# Substitutions in a minibinder against a DNA-binding response regulator

The target is a DNA-binding response regulator from the Terrabacteria group.

Target sequence: MLNPPLMPLEIKILNQLAQGYTQLKIAKDLNMTYNQCIGITKNLRKKFKAENTTVCVVRAYNQGFIK

Starting binder sequence: SSSEARAVALTKELYESMSRAEKIEFLRFLEDHVGESPEEFGRLMRERYGGTEEEERLYAGAHKEVLNMVASKLEAEEAAEEAAASQ

Predicted complex (target, then binder):
């Protein structure tokens, strides 16, 4: 399955995950609820066919979505 | 359930033994594996933090409960530190 384009918010979340932040902190920094952040990240894992968030970030990097 | 309560109690003991840095890494680990099978989560918990086969099975049934408890405790500790720093 091809990955669809990512929204700017999704790219921001992936970049912060790559920096080692918890989703608890990411949610606060981006003014969303913890459950919203968990949900967005879960959807990102589906888009990248990733078993966990670390694999998701690595795949996003390898496919050129983040630096 | 009694099984979920035991898993939460075990996790609380583990959490209380951790430094702040370790607590942050623990929460990252729990968040990182959201959506994995219960069996895989239990196995990863035991692999990383030790325990018995019974404890592995308890964790397997309680990922969400453990995640919510750890996130809530860390958030409360951070809020308390912020309040103290503003004194």

Every structure and binding outcome described here is computed rather than measured.

## 1. Glu75Arg

Binder Glu75, in helix 4, lies against target Leu24 and Lys28. Relative to the starting design, the initial reference, arginine here is predicted to be very harmful. No reliable binding pose emerges, possibly because arginine and Lys28 repel each other.

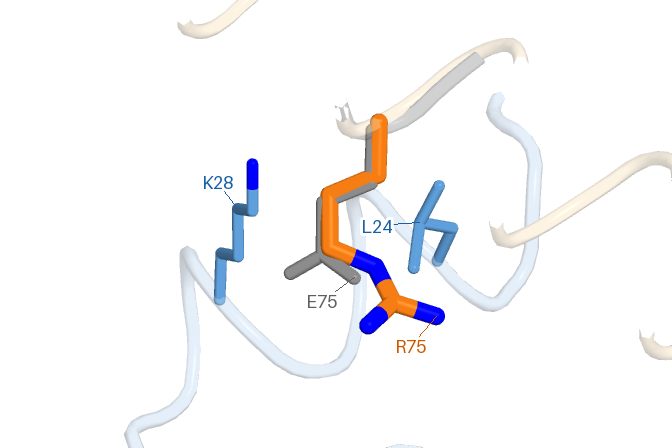
Glu75Arg on the reference pose, with the old side chain gray, the new one orange and target Leu24 and Lys28 blue. Throughout, dashed lines are the polar contacts of just the one model drawn; the description keeps to bonds found in a majority of the models.

## 2. Glu31Thr

Binder Glu31, in helix 2, contacts target Thr22, Gln23, Tyr34 and Ile38, and hydrogen-bonds to Tyr34 and the backbone of Gln23 and Leu24. Threonine is predicted to be very harmful. The binder cannot be placed with confidence, and threonine is probably too short to reach these partners.

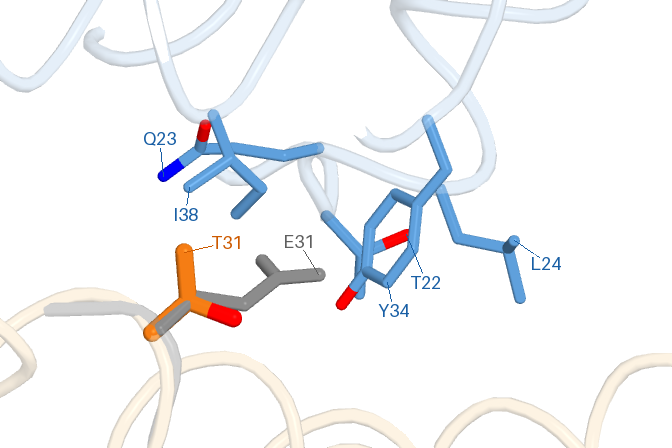
Glu31Thr on the reference pose, near target Gln23, Leu24 and Tyr34.

## 3. Glu31Arg

Arginine replaces the same glutamate, which accepts hydrogen bonds from the target backbone. The substitution is predicted to be very harmful and yields no dependable pose. Arginine is long, but its side chain is a hydrogen-bond donor, a likely mismatch for backbone NH groups.

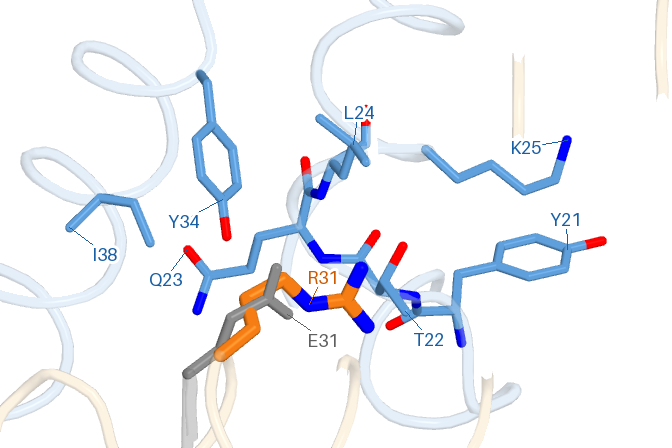
Glu31Arg on the reference pose, near target Gln23, Leu24 and Tyr34.

## 4. Glu75Asp

Binder Glu75, beside target Leu24 and Lys28, is shortened to aspartate. This is predicted to be very helpful, and the variant becomes the reference.

Asp75 keeps the Leu24 contact and forms a salt bridge with Lys28, suggesting that the shorter chain positions its charge better. Binder Arg28 gains hydrogen bonds to target Thr54 and the Leu17 backbone, and binder Glu31 gains one to target Gln23. Both lose packing against target Thr22, and Arg28 also against Gly20.

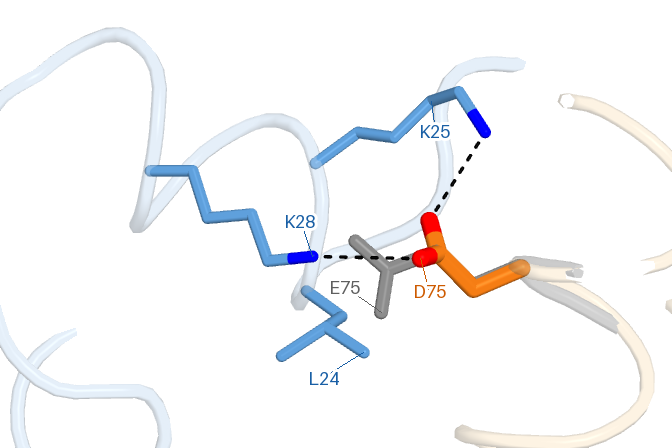
Glu75Asp in the new pose, near target Leu24, Lys25 and Lys28.

## 5. Glu31Lys and Asp75Glu

Lysine replaces binder Glu31, which bonds to target Gln23 and Tyr34, while Asp75, the partner of target Lys28, reverts to glutamate. The pair is predicted to be very harmful, leaving the pose uncertain. Either could contribute, since one reverses a charge and the other undoes the preceding gain.

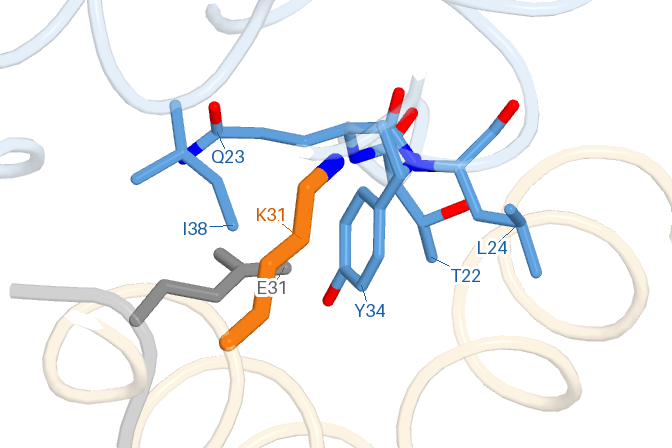
Glu31Lys on the reference pose, near target Gln23, Tyr34 and Ile38.

## 6. Asp75Leu

Binder Asp75, which touches target Leu24 and pairs with Lys28, becomes leucine. The change is predicted to be very harmful. Leu75 rests against Lys28 alone, and the hydrogen bonds gained in variant 4 disappear, although helix 2 picks up some packing. Nonpolar contact apparently cannot replace the salt bridge.

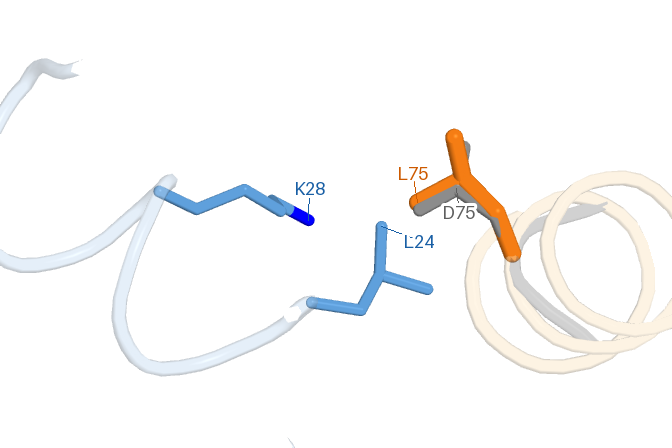
Asp75Leu in the new pose, beside target Leu24 and Lys28.

## 7. Glu36Ser and Asn68Asp

Serine replaces binder Glu36, a loop residue with no persistent target contact, and aspartate replaces Asn68 in helix 4, which grazes target Tyr34. Together they are predicted to be helpful, and both enter the reference.

Ser36 lightly brushes target Arg45 and Glu51, as Asp68 does target Asn35. Helix 2 gains packing on target Gly20, Thr22 and Leu24, but loses an Arg45 contact and hydrogen bonds to Thr54 and Gln23. These mixed changes neither explain the gain nor single out one substitution.

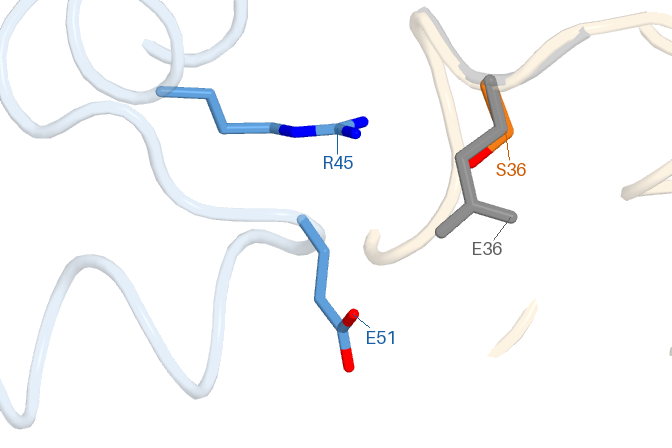
Glu36Ser in the new pose, near target Arg45 and Glu51.

## 8. Glu31Thr and Asp68Tyr

Binder Glu31, bonded to the target's Gln23 and Leu24 backbone, becomes threonine, and Asp68, marginally touching target Asn35, becomes tyrosine. The combination is predicted to be very harmful and gives no reliable pose. Glu31Thr alone behaves similarly in variant 2, so the tyrosine's effect is unknown.

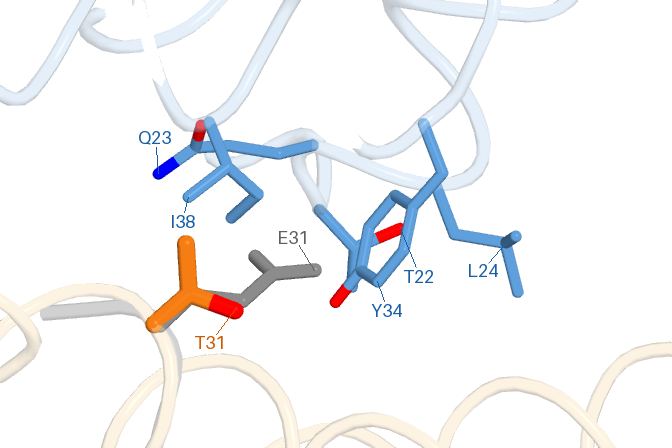
Glu31Thr on the reference pose, among target Gln23, Leu24 and Tyr34.

## 9. Leu27Ile

Binder Leu27, in helix 2, sits against target Thr22 and Leu24. Its isomer isoleucine is predicted to be harmful. Both contacts persist, and helix 4 adds packing on Leu24. However, binder Asp32 loses backbone-mediated hydrogen bonds with target Thr53 and Thr54 while gaining one to the Thr53 side chain. Branching nearer the backbone may shift how helix 2 sits.

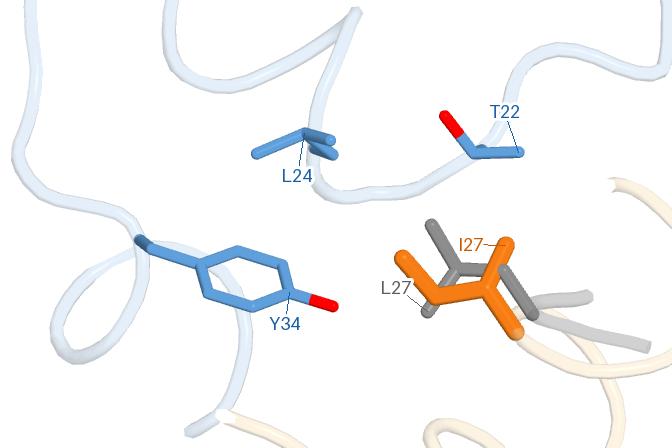
Leu27Ile beside target Thr22, Leu24 and Tyr34.

## 10. Glu31Ala

Alanine replaces binder Glu31, whose carboxylate bonds to the target's backbone and Tyr34. This is predicted to be very harmful. The pose is unresolved, consistent with a need for polar bonds that a methyl group cannot make.

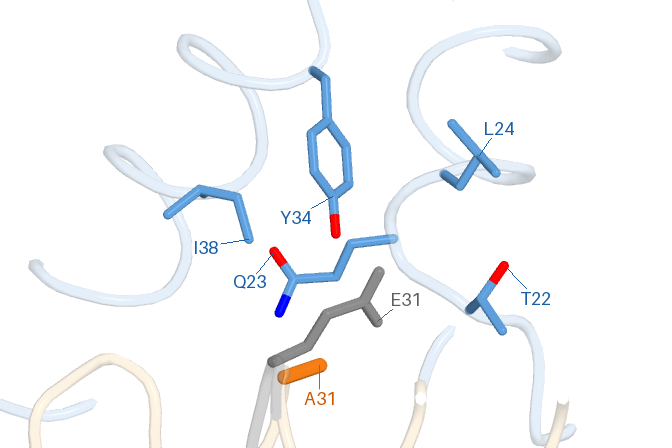
Glu31Ala on the reference pose, near target Gln23, Leu24 and Tyr34.

## 11. Asp32Asn

Binder Asp32, in helix 2, contacts target Asn52 and Thr53 and hydrogen-bonds with the backbones and side chains of Thr53 and Thr54. Asparagine is predicted to be helpful and joins the reference. Asn32 retains these bonds and the Asn52 contact but no longer packs against Thr53. The contacts do not explain the gain, though a neutral amide may be easier to bury than a charge.

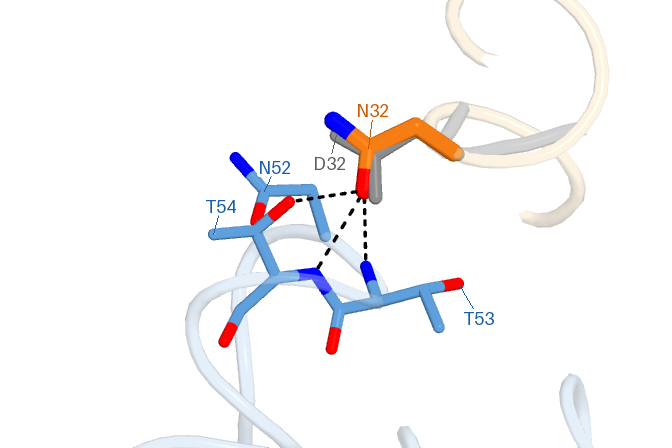
Asp32Asn beside target Asn52, Thr53 and Thr54.

## 12. Glu31Ile

Binder Glu31, which lies against target Tyr34 and Ile38 as well as making hydrogen bonds, becomes isoleucine. The substitution is predicted to be very harmful. No trustworthy pose results, suggesting that a branched hydrophobic group cannot stand in for the carboxylate.

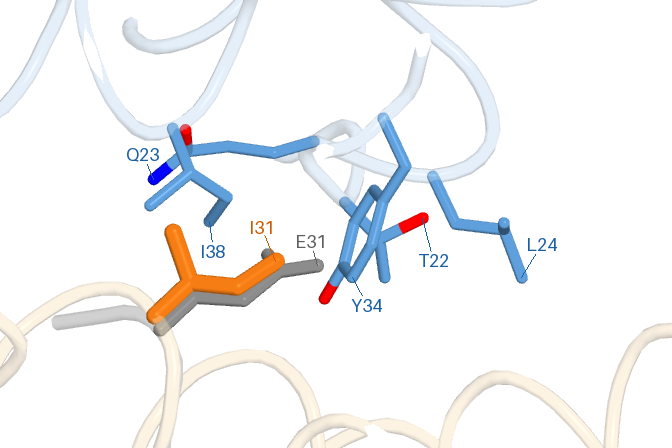
Glu31Ile on the reference pose, near target Gln23, Tyr34 and Ile38.

## 13. Glu31Met

Flexible, unbranched methionine replaces binder Glu31 opposite target Gln23, Leu24 and Tyr34. It is predicted to be very harmful, with no well-defined pose. Since methionine has roughly glutamate's reach, length alone appears insufficient.

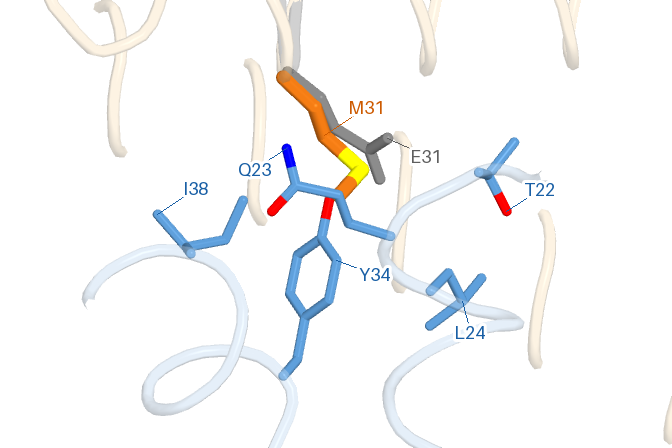
Glu31Met on the reference pose, near target Gln23, Leu24 and Tyr34.

## 14. Asn32Gln

Binder Asn32, bonded to target Thr53 and Thr54, is lengthened to glutamine. The extension is predicted to be very harmful, and the binder's placement becomes uncertain. The extra methylene probably pushes the amide beyond a position that both aspartate and asparagine fit.

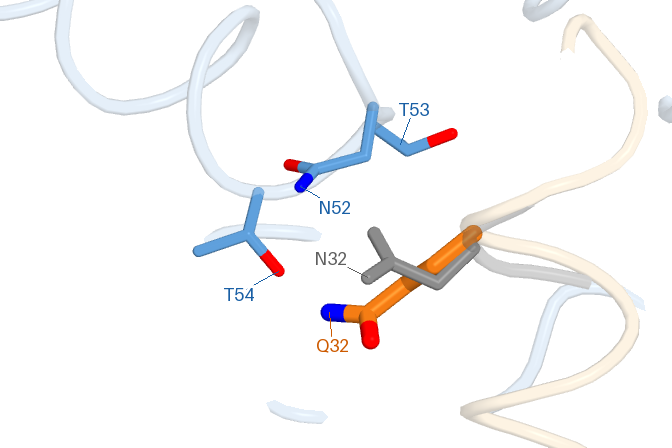
Asn32Gln on the reference pose, near target Asn52, Thr53 and Thr54.

## 15. Glu31Ala and Gly35Ala

Alanines replace binder Glu31, bonded to the target's backbone and Tyr34, and loop residue Gly35, which skims target Lys42 and Arg45. The pair is predicted to be very harmful and gives no dependable pose. Glu31Ala does the same alone, so Gly35Ala cannot be judged.

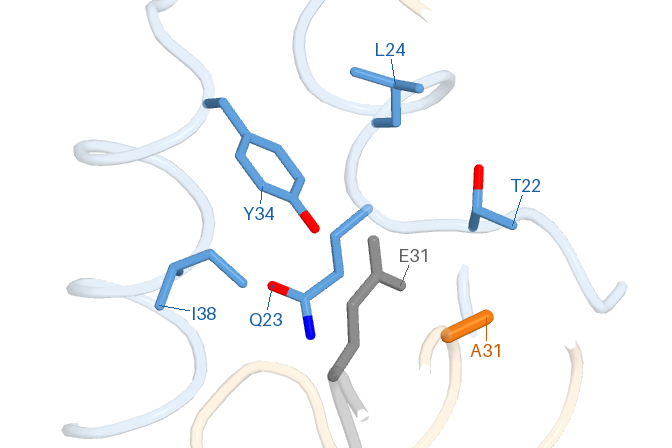
Glu31Ala on the reference pose, among target Gln23, Leu24 and Tyr34.

## 16. Leu27Phe

Phenylalanine replaces binder Leu27 against target Thr22 and Leu24. This is predicted to be very harmful. The complex cannot be modelled confidently, perhaps because the ring is too bulky for a spot next to where Glu31 binds.

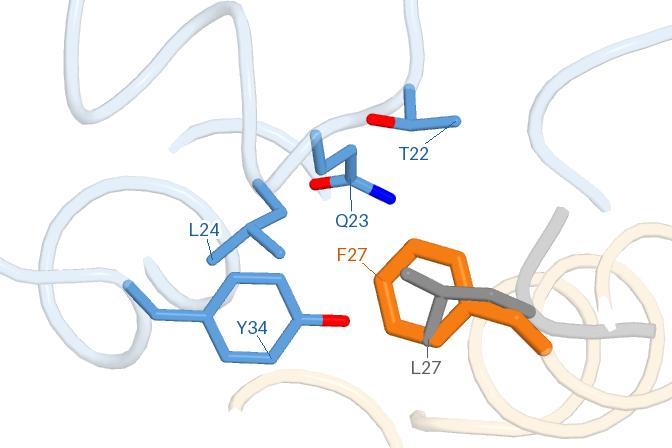
Leu27Phe near target Thr22, Gln23, Leu24 and Tyr34.

## 17. Arg28Tyr and Gly35Trp

Binder Arg28 in helix 2, hydrogen-bonded to the target's Gly20 backbone, becomes tyrosine, and Gly35, faintly touching target Lys42 and Arg45, becomes tryptophan. Together they are predicted to be harmful.

Tyr28 lies against target Gly20, Tyr21 and Thr22, and Trp35 against Ile38, Lys42 and Arg45. Binder Leu74 gains contact with target Leu24, and binder Glu78 a salt bridge with Lys28. However, the Gly20 bond disappears, and binder Val34 loses its Ile38 contact and backbone bond to Arg45. These losses seem to outweigh the gains, though neither substitution is isolated.

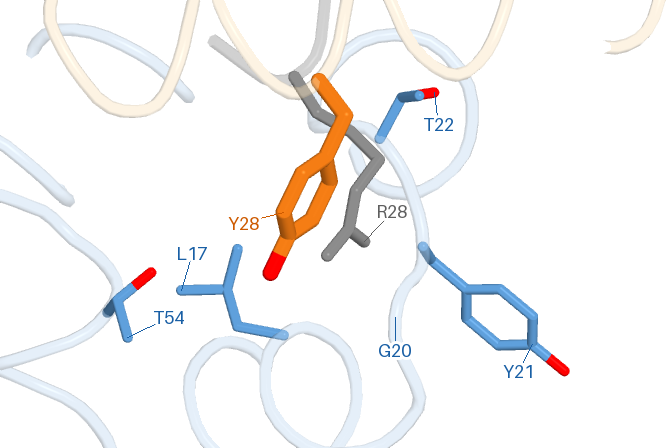
Arg28Tyr near target Gly20, Tyr21 and Thr22.

## 18. Arg28Glu

Glutamate replaces binder Arg28, the hydrogen-bond partner of target Gly20. The charge reversal is predicted to be very harmful. Glu28 touches target Thr22 instead, probably because a carboxylate cannot donate a hydrogen bond to the Gly20 carbonyl.

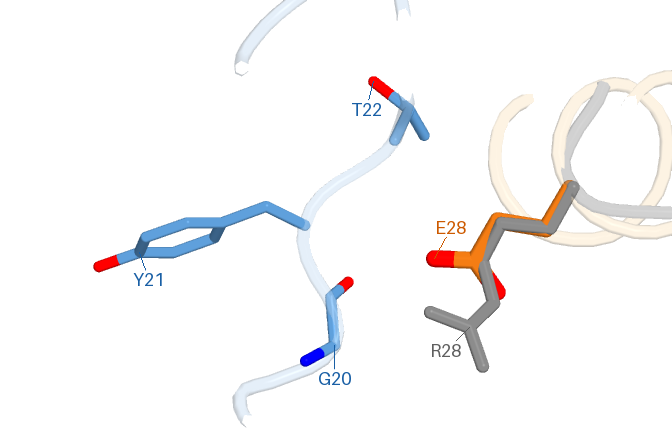
Arg28Glu near target Gly20, Tyr21 and Thr22.

## 19. Ala71Met

Binder Ala71, in helix 4, rests on target Tyr34. Methionine is predicted to be harmless but brings no clear gain, so the reference keeps alanine. Met71 reaches both Tyr34 and Leu24, suggesting spare room that there is little benefit in filling.

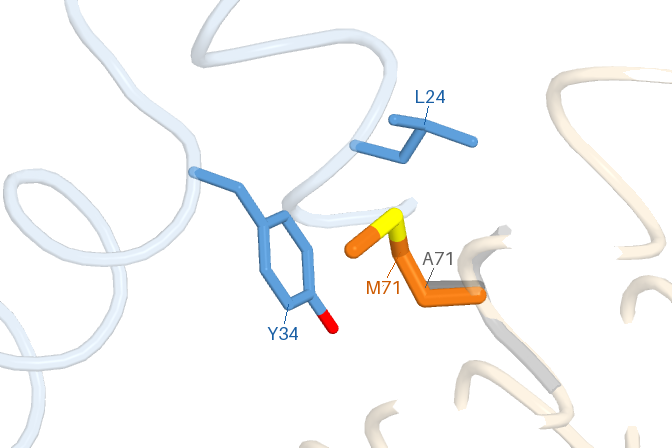
Ala71Met beside target Leu24 and Tyr34.

## Final design and target preferences

The best design is variant 11, which carries Asp32Asn, Glu36Ser, Asn68Asp and Glu75Asp. It is predicted to be far better than the start, with a confidently modelled interface.

Final binder sequence: SSSEARAVALTKELYESMSRAEKIEFLRFLENHVGSSPEEFGRLMRERYGGTEEEERLYAGAHKEVLDMVASKLDAEEAAEEAAASQ

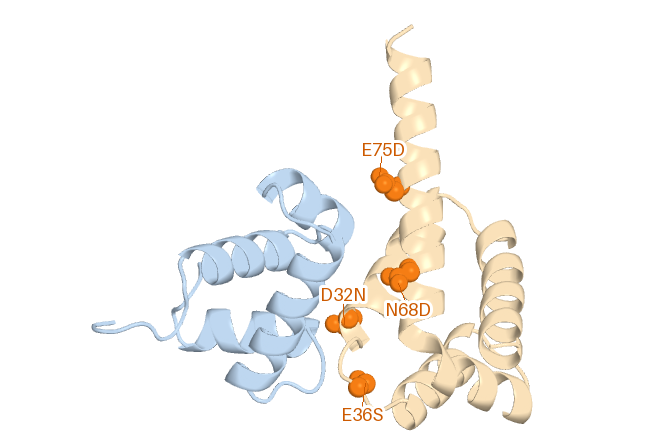
The final complex, with the target pale blue, the binder pale orange and side chains that differ from the start as orange spheres.

The predictions favor a binder whose helix 2 hydrogen-bonds to the target's backbone. Glu31 supplies a carboxylate for target Gln23 and Leu24, as well as the Tyr34 side chain, and no replacement tried is tolerated. Position 32 favors a short polar residue, preferably asparagine, at target Thr53 and Thr54. Arg28 supplies a donor for target Gly20, and Leu27 fits against target Thr22 and Leu24.

In helix 4, the predictions favor aspartate at 75, opposite target Lys28, while position 71 accepts alanine or methionine against target Tyr34. In the final binder's loop, Ser36 and the Val34 backbone both bond to target Arg45, although Ser36's benefit is seen only together with Asp68.

The predictions argue against reversing the charge at binder positions 28, 31 or 75, placing leucine at 75, lengthening residue 32, or using isoleucine or phenylalanine at 27. Extra packing is not favored when it costs the hydrogen bonds to the target's backbone.